Mutations in a nanobody designed against a HigB family toxin

The target is a HigB family toxin of a type II toxin-antitoxin system from Pseudomonadota: MTHIISYGSISAFIKKHPGSKTSLNTWYQLTSKNNFPNYNALKEIFPSADVVKNDKGVSLTVFNIHGNKYRLIAAIHYNRNKLYIREILTHDEYDKGKWKSN

The starting nanobody, numbered sequentially along its chain, is: QVQLQESGGGLVQAGGSLRLSCAVSGSTVSRLIMDWYRQAPGKQRELVASLNTRGRTNYADSVKGRFTITRDNAKNTVYLQMNSLKPEDTAVYYCHAMKIRDLDYLDADFYWGQGTQVTVSS

All structures and binding effects described here are computed, not measured.

Trial 1. L106I alters a CDR3 leucine of the binder that packs against the target's S23, T26, W27, F46 and I65. Predicted binding is reduced, and the starting design remains the incumbent. Isoleucine keeps T26, W27 and F46 but no longer packs on S23 or I65, and its backbone hydrogen bond moves from T26 to S23. Branching closer to the backbone probably fits this largely hydrophobic pocket less well.

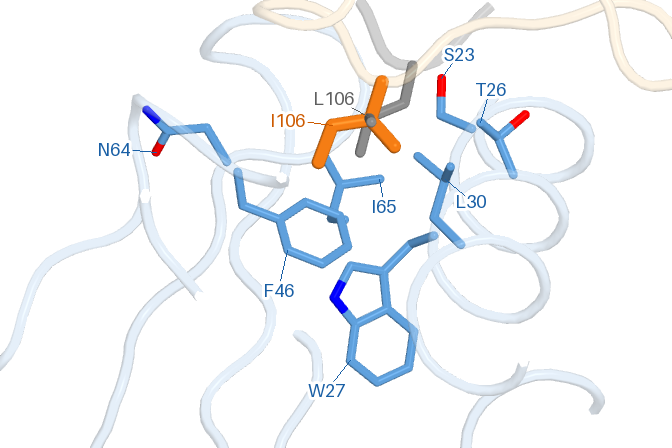
L106I among target residues S23, T26, W27, F46 and I65, with the old side chain gray, the new one orange and the target's residues blue. Throughout, dashed lines are the polar contacts of just the one model drawn; a bond that most other predictions lack is treated as absent in the text.

Trial 2. D35W replaces a CDR1 aspartate that forms a salt bridge with the target's K33, and A108N replaces a CDR3 alanine resting on the target's T26. The pair is predicted to be strongly deleterious and is discarded. No reliable pose emerges. Exchanging the lysine's charge partner for a bulky ring is a plausible cause, though A108N may contribute.

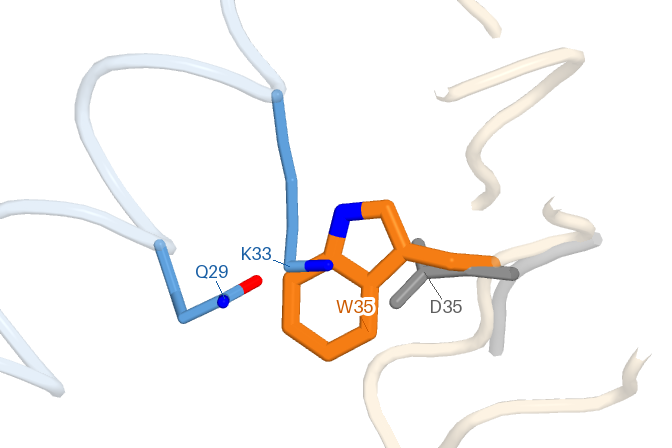
D35W near target residues Q29 and K33, with the variant laid onto the incumbent's pose.

Trial 3. S50E changes a CDR2 serine that grazes the target's M1 and K33, while M98V changes a CDR3 methionine lying across T26, Q29 and L30 of a target helix. The modelled interaction gets much weaker, so the incumbent stays. The variant cannot be placed with confidence. Valine may be too short to span the helix face, or glutamate may crowd the surroundings of K33.

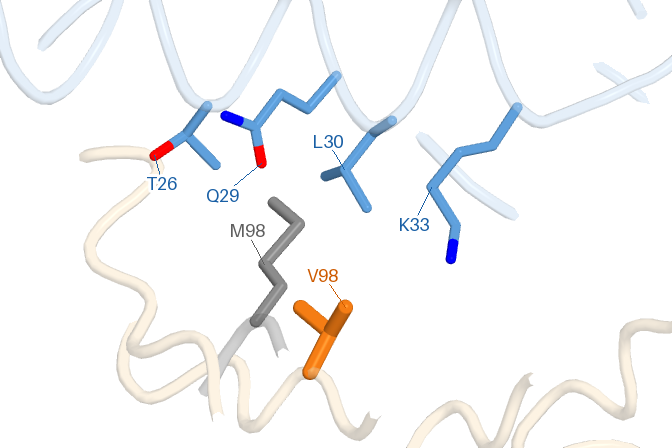
M98V beside target residues T26, Q29, L30 and K33.

Trial 4. M98N alone replaces the same methionine over the target's T26, Q29 and L30. Predicted binding is greatly reduced, and the mutation is rejected. Asparagine hydrogen-bonds to the target's K33 but gives up the packing along the helix. A polar bond appears to be poor compensation for a long, nonpolar side chain here.

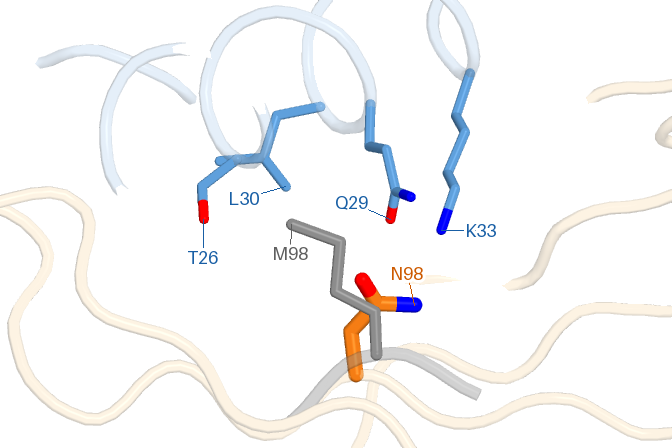
M98N with target residues T26, Q29, L30 and K33.

Trial 5. Y59W, at a CDR2 tyrosine that only brushes the target's M1, is combined with M98N at the helix-facing methionine. This combination is also predicted to be strongly deleterious and is dropped. Tryptophan stays marginal to the interface, and N98 again trades its packing for a bond to K33. Trial 4 suggests that M98N suffices to explain the loss.

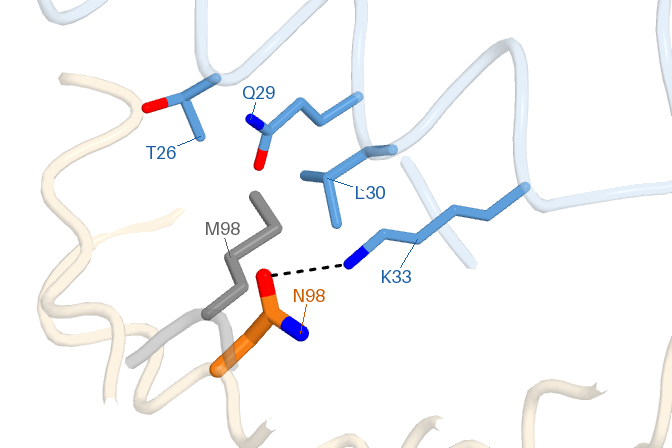
M98N in the double mutant, near target residues T26, Q29, L30 and K33.

Trial 6. L103Y replaces a CDR3 leucine that lies against the target's P47, and L106E replaces the leucine in the W27 pocket. The modelled interaction gets weaker, leaving the incumbent in place. Y103 finds no lasting contact, while E106 leaves the pocket to hydrogen-bond with the target backbone at H66 and G67. Burying a charge is costly, which may explain that move, but either lost hydrophobic contact could matter.

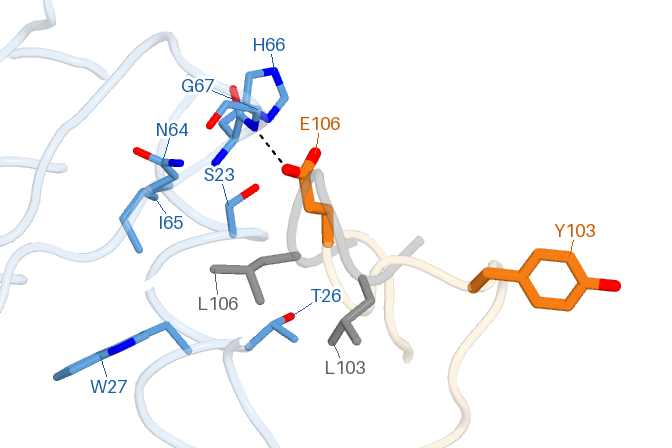
L106E and L103Y, with target residues including W27, I65, H66 and G67.

Trial 7. R54H changes a CDR2 arginine with no stable target contact. Y105L changes a CDR3 tyrosine that packs on the target's H66 and G67 and hydrogen-bonds through its backbone to S23 and H66. Predicted binding is improved, and this variant becomes the incumbent. H54 packs on the target's E44, and the binder's N52 and N58 both gain contact with the target's N34. L105 keeps the S23 bond and the H66 packing but loses its other contacts. Closer seating of CDR2 may be responsible, although neither mutation is isolated.

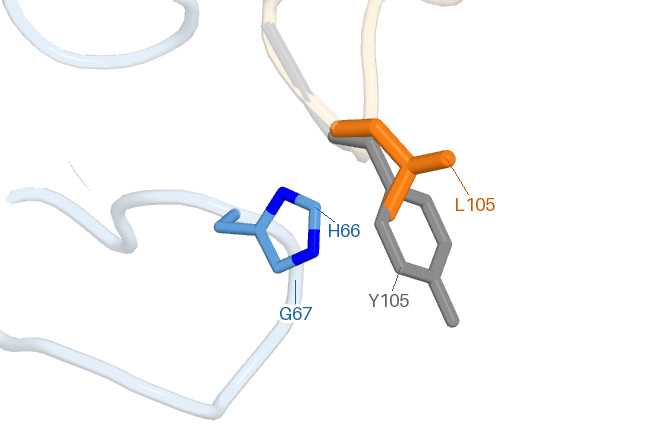
Y105L next to target residues H66 and G67.

Trial 8. D35R alters the aspartate paired with the target's K33, and N52F alters the CDR2 asparagine now bonded to the target's N34. Predicted binding is sharply reduced, and neither is kept. The model yields no dependable pose. Arginine would set a positive charge against the lysine, and phenylalanine cannot make the side-chain hydrogen bond, so both are plausible liabilities.

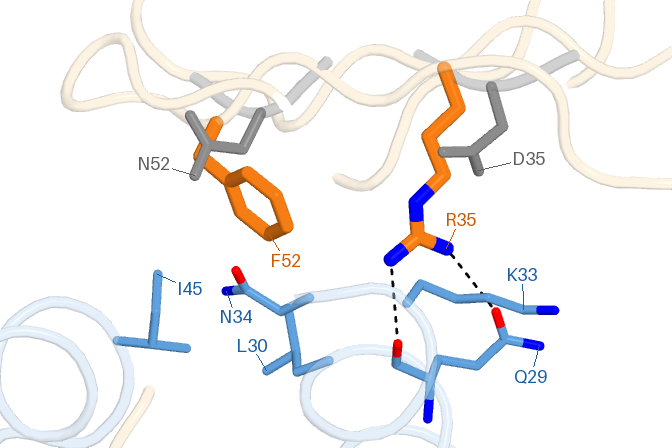
N52F and D35R around target residues Q29, K33, N34 and I45.

Trial 9. L106V shortens the leucine that contacts the target's S23, T26, W27, F46 and I65. The mutation is predicted to be strongly deleterious, so leucine stays. Valine packs only on T26 and W27, and elsewhere the binder's N52 loses its bond to N34 while other hydrogen bonds form. Together with trial 1, this suggests that reaching F46 and I65 requires leucine's length and shape.

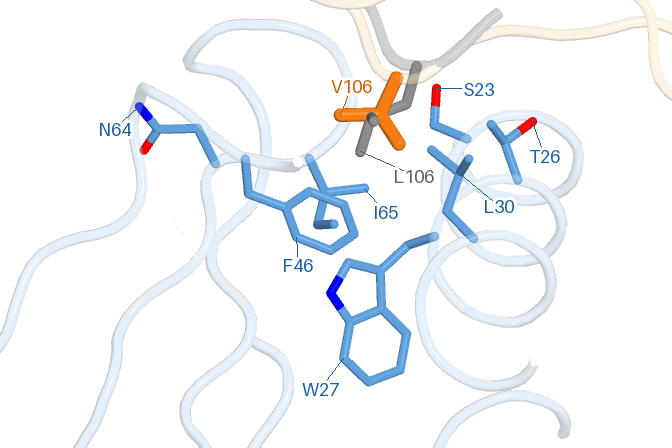
L106V among target residues T26, W27, F46 and I65.

Trial 10. R56L removes a CDR2 arginine that forms a salt bridge with the target's E44, and L105D replaces the leucine resting on the target's H66. The modelled interaction gets far weaker, and the incumbent is retained. No trustworthy pose is found. The loss of a charge pair, the introduction of charge at a packing site, or both may be responsible.

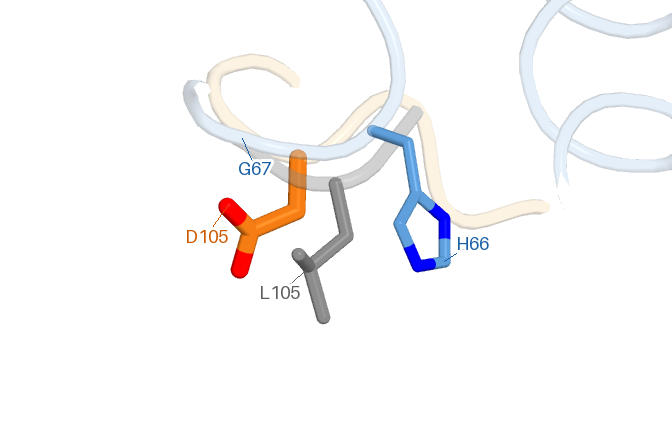
L105D beside target residues H66 and G67.

Trial 11. Y59M changes the tyrosine at the fringe of the target's M1, and I100A truncates a CDR3 isoleucine packed against the target's L30. Predicted binding is greatly reduced, and both are set aside. The pose is uncertain. Alanine would probably leave L30 uncovered, but the tyrosine could also be supporting the binder's own structure.

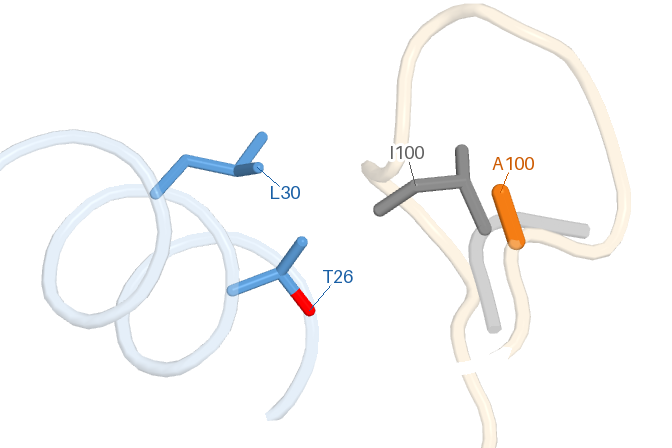
I100A near target residues T26 and L30, with the variant superimposed on the incumbent's pose.

Trial 12. N58S shortens a CDR2 asparagine that packs on the target's M1 and N34 and hydrogen-bonds to the backbone of K33. The mutation is predicted to be beneficial and joins the incumbent. Serine keeps the M1 contact and the hydrogen bond while releasing N34. No contact is added to explain the gain, though a smaller side chain may make the same bond with less crowding.

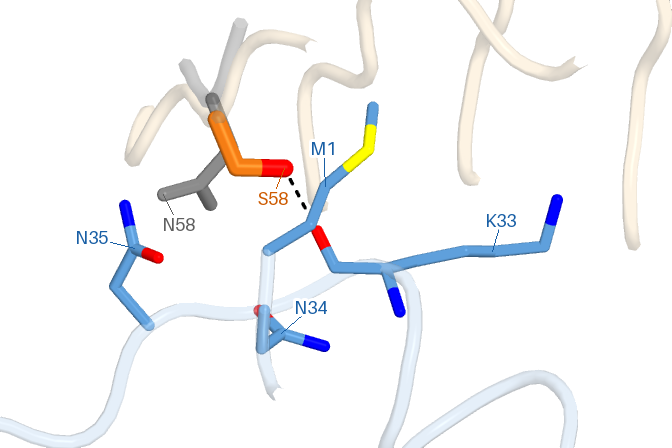
N58S with target residues M1, K33, N34 and N35.

Trial 13. S58I replaces that serine, bonded to the target's K33 backbone, and D104L replaces a CDR3 aspartate whose backbone bonds to that of the target's G67. The modelled interaction gets weaker, so neither carries forward. I58 packs on M1 and K33 without the hydrogen bond, and L104 scarcely reaches G67. The binder's Y37 and L47 also lose K33, and N52 loses N34. Disruption of this polar network is a likely cost, though the mutations cannot be separated.

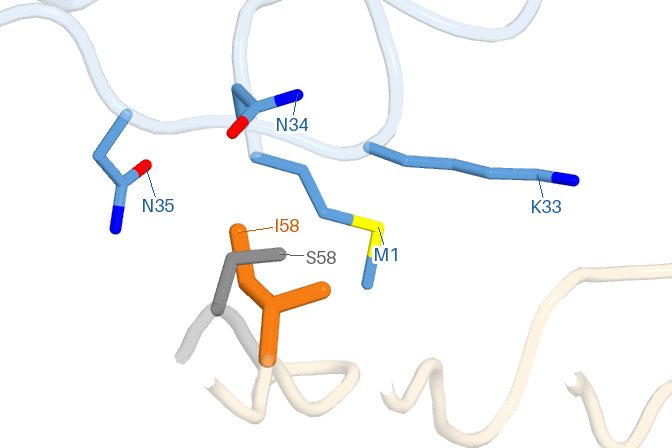
S58I with target residues M1, K33, N34 and N35.

Trial 14. Y59T alters the tyrosine that skims the target's M1, and L106H alters the leucine in the W27 pocket. Predicted binding is much reduced, and the incumbent stands. T59 remains peripheral. H106 keeps most of the pocket contacts and bonds to the backbone of H66, but loses F46, while the binder's M98 loses T26. A polar ring may suit the pocket poorly, although Y59T could share the cost.

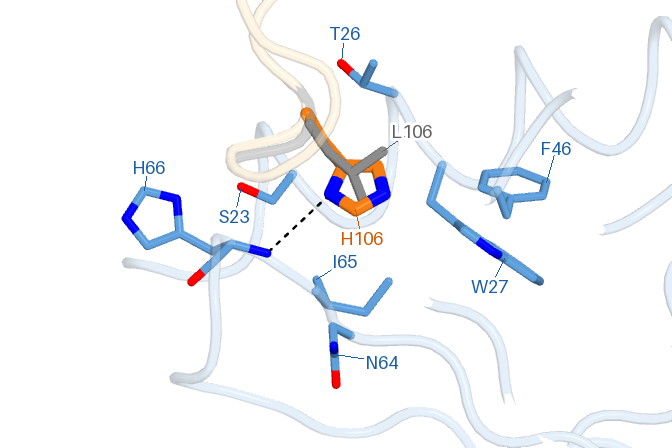
L106H among target residues W27, F46, I65 and H66.

Trial 15. S58Y enlarges the serine beside the target's M1 and K33, while L106N puts an amide in place of the pocket leucine. The pair is predicted to be strongly deleterious and is not adopted. There is no convincing pose to inspect. Tyrosine may be too large for its site, and asparagine too polar for the surface formed by W27, F46 and I65.

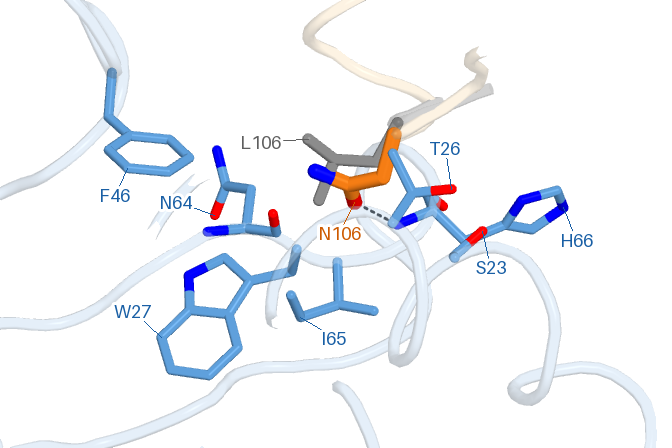
L106N among target residues W27, F46, I65 and H66.

Trial 16. H54R restores arginine in place of the histidine on the target's E44, and K99D reverses the charge of a CDR3 lysine with no persistent target contact. Predicted binding is reduced, so H54 and K99 remain. Neither new residue engages the target steadily, and the binder's N52 loses its bond to N34. This mirrors trial 7 and suggests that histidine helps seat CDR2, though K99D may act indirectly.

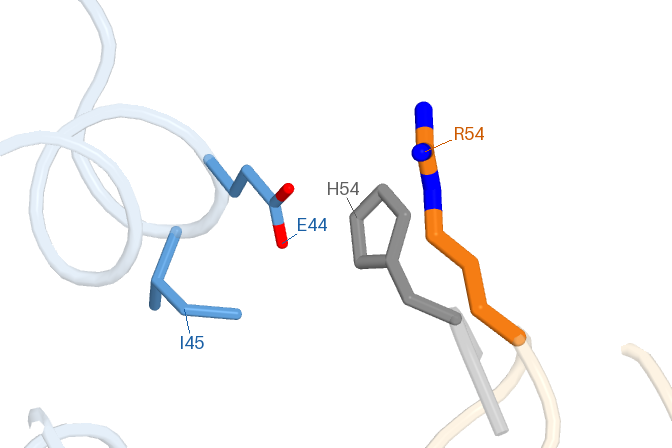
H54R near target residues E44 and I45.

Trial 17. D104A changes the aspartate that bonds through its backbone to the target's G67, and D107L changes a CDR3 aspartate in slight contact with the target's T22 and T26. The modelled interaction gets stronger, and both mutations enter the incumbent. A104 preserves the backbone bond, and L107 packs on T22. The gain may come from that packing, from removing acidic groups that form no salt bridge with the target, or from both.

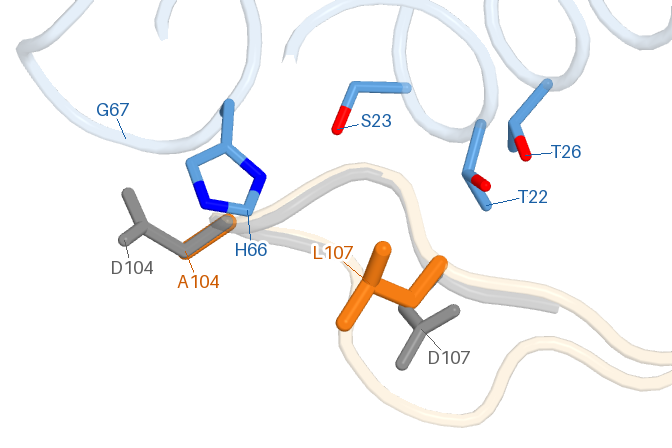
D107L and D104A with target residues T22, S23, T26, H66 and G67.

Trial 18. M98Y replaces the methionine, which now spans the target's T26, Q29, L30 and K33. Predicted binding is greatly reduced, and methionine is retained. Tyrosine hydrogen-bonds to Q29 and packs on Q29 and K33, but abandons T26 and L30. As with asparagine, a new polar bond seems not to replace a flexible, nonpolar chain lying along the helix.

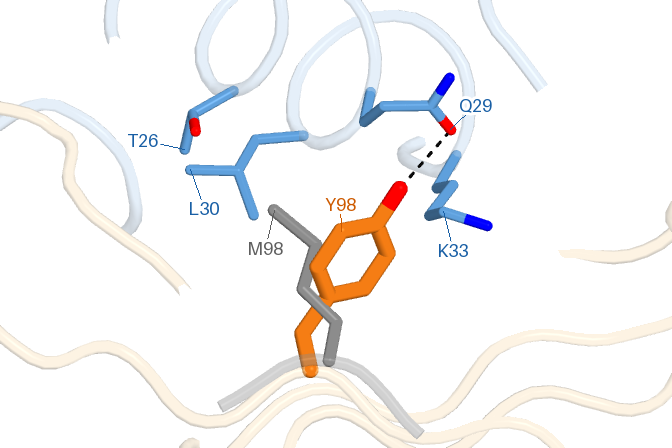
M98Y beside target residues T26, Q29, L30 and K33.

Trial 19. A104H replaces the alanine whose backbone bonds to the target's G67. The mutation is predicted to be essentially neutral, and the incumbent keeps alanine. Histidine preserves the bond and adds packing on G67, suggesting that the backbone interaction matters more here than extra side-chain contact.

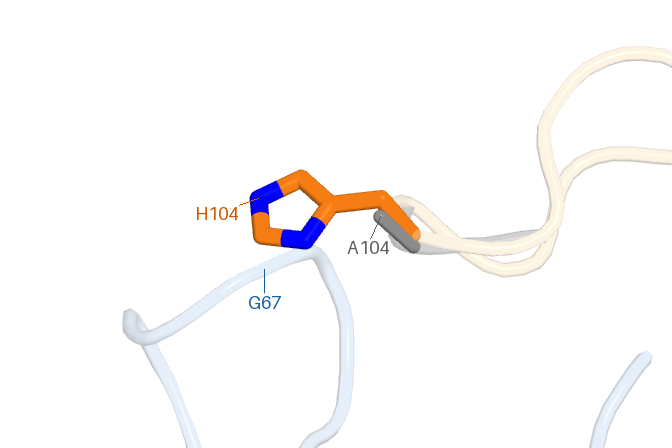
A104H next to target residue G67.

The best design overall is that of trial 17, carrying R54H, N58S, D104A, Y105L and D107L. Its predicted binding is greatly improved over the start, and its interface is modelled with confidence. Its sequence is: QVQLQESGGGLVQAGGSLRLSCAVSGSTVSRLIMDWYRQAPGKQRELVASLNTHGRTSYADSVKGRFTITRDNAKNTVYLQMNSLKPEDTAVYYCHAMKIRDLALLLADFYWGQGTQVTVSS

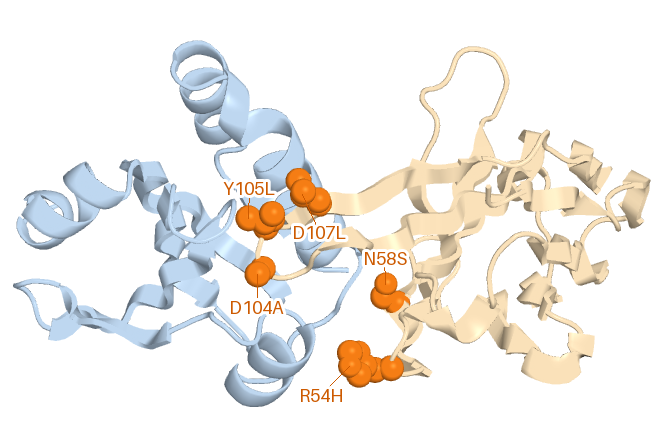
The final complex, with the target pale blue, the binder pale orange and the side chains that differ from the start as orange spheres.

Against this target, the predictions favor a CDR3 that fits hydrophobic side chains closely to the helix running through T22 to K33 and to the adjoining pocket. The clearest preferences are for leucine at binder position 106, reaching the target's F46 and I65, and methionine at 98, covering T26 and L30. Shorter, beta-branched or polar replacements at 106, and asparagine or tyrosine at 98, are disfavored even when they add hydrogen bonds. On evidence from paired mutations only, the predictions also favor nonpolar residues at binder positions 100, 103, 105 and 107, facing L30, P47, H66 and T22 respectively. Position 104 accepts alanine or histidine, both of which keep the backbone bond to G67.

Around the target's K33, N34 and E44, the predictions favor complementary polar groups. The binder's D35 and framework Y37 engage K33, with L47 packing alongside, and a small serine at 58 bonds to the lysine's backbone. The binder's N52 meets N34, while H54 and R56 meet E44. Apart from N58S, these preferences rest on combined mutations or modelled contacts alone. They argue against bulky or positive residues beside K33, and against giving up the salt bridges to K33 and E44.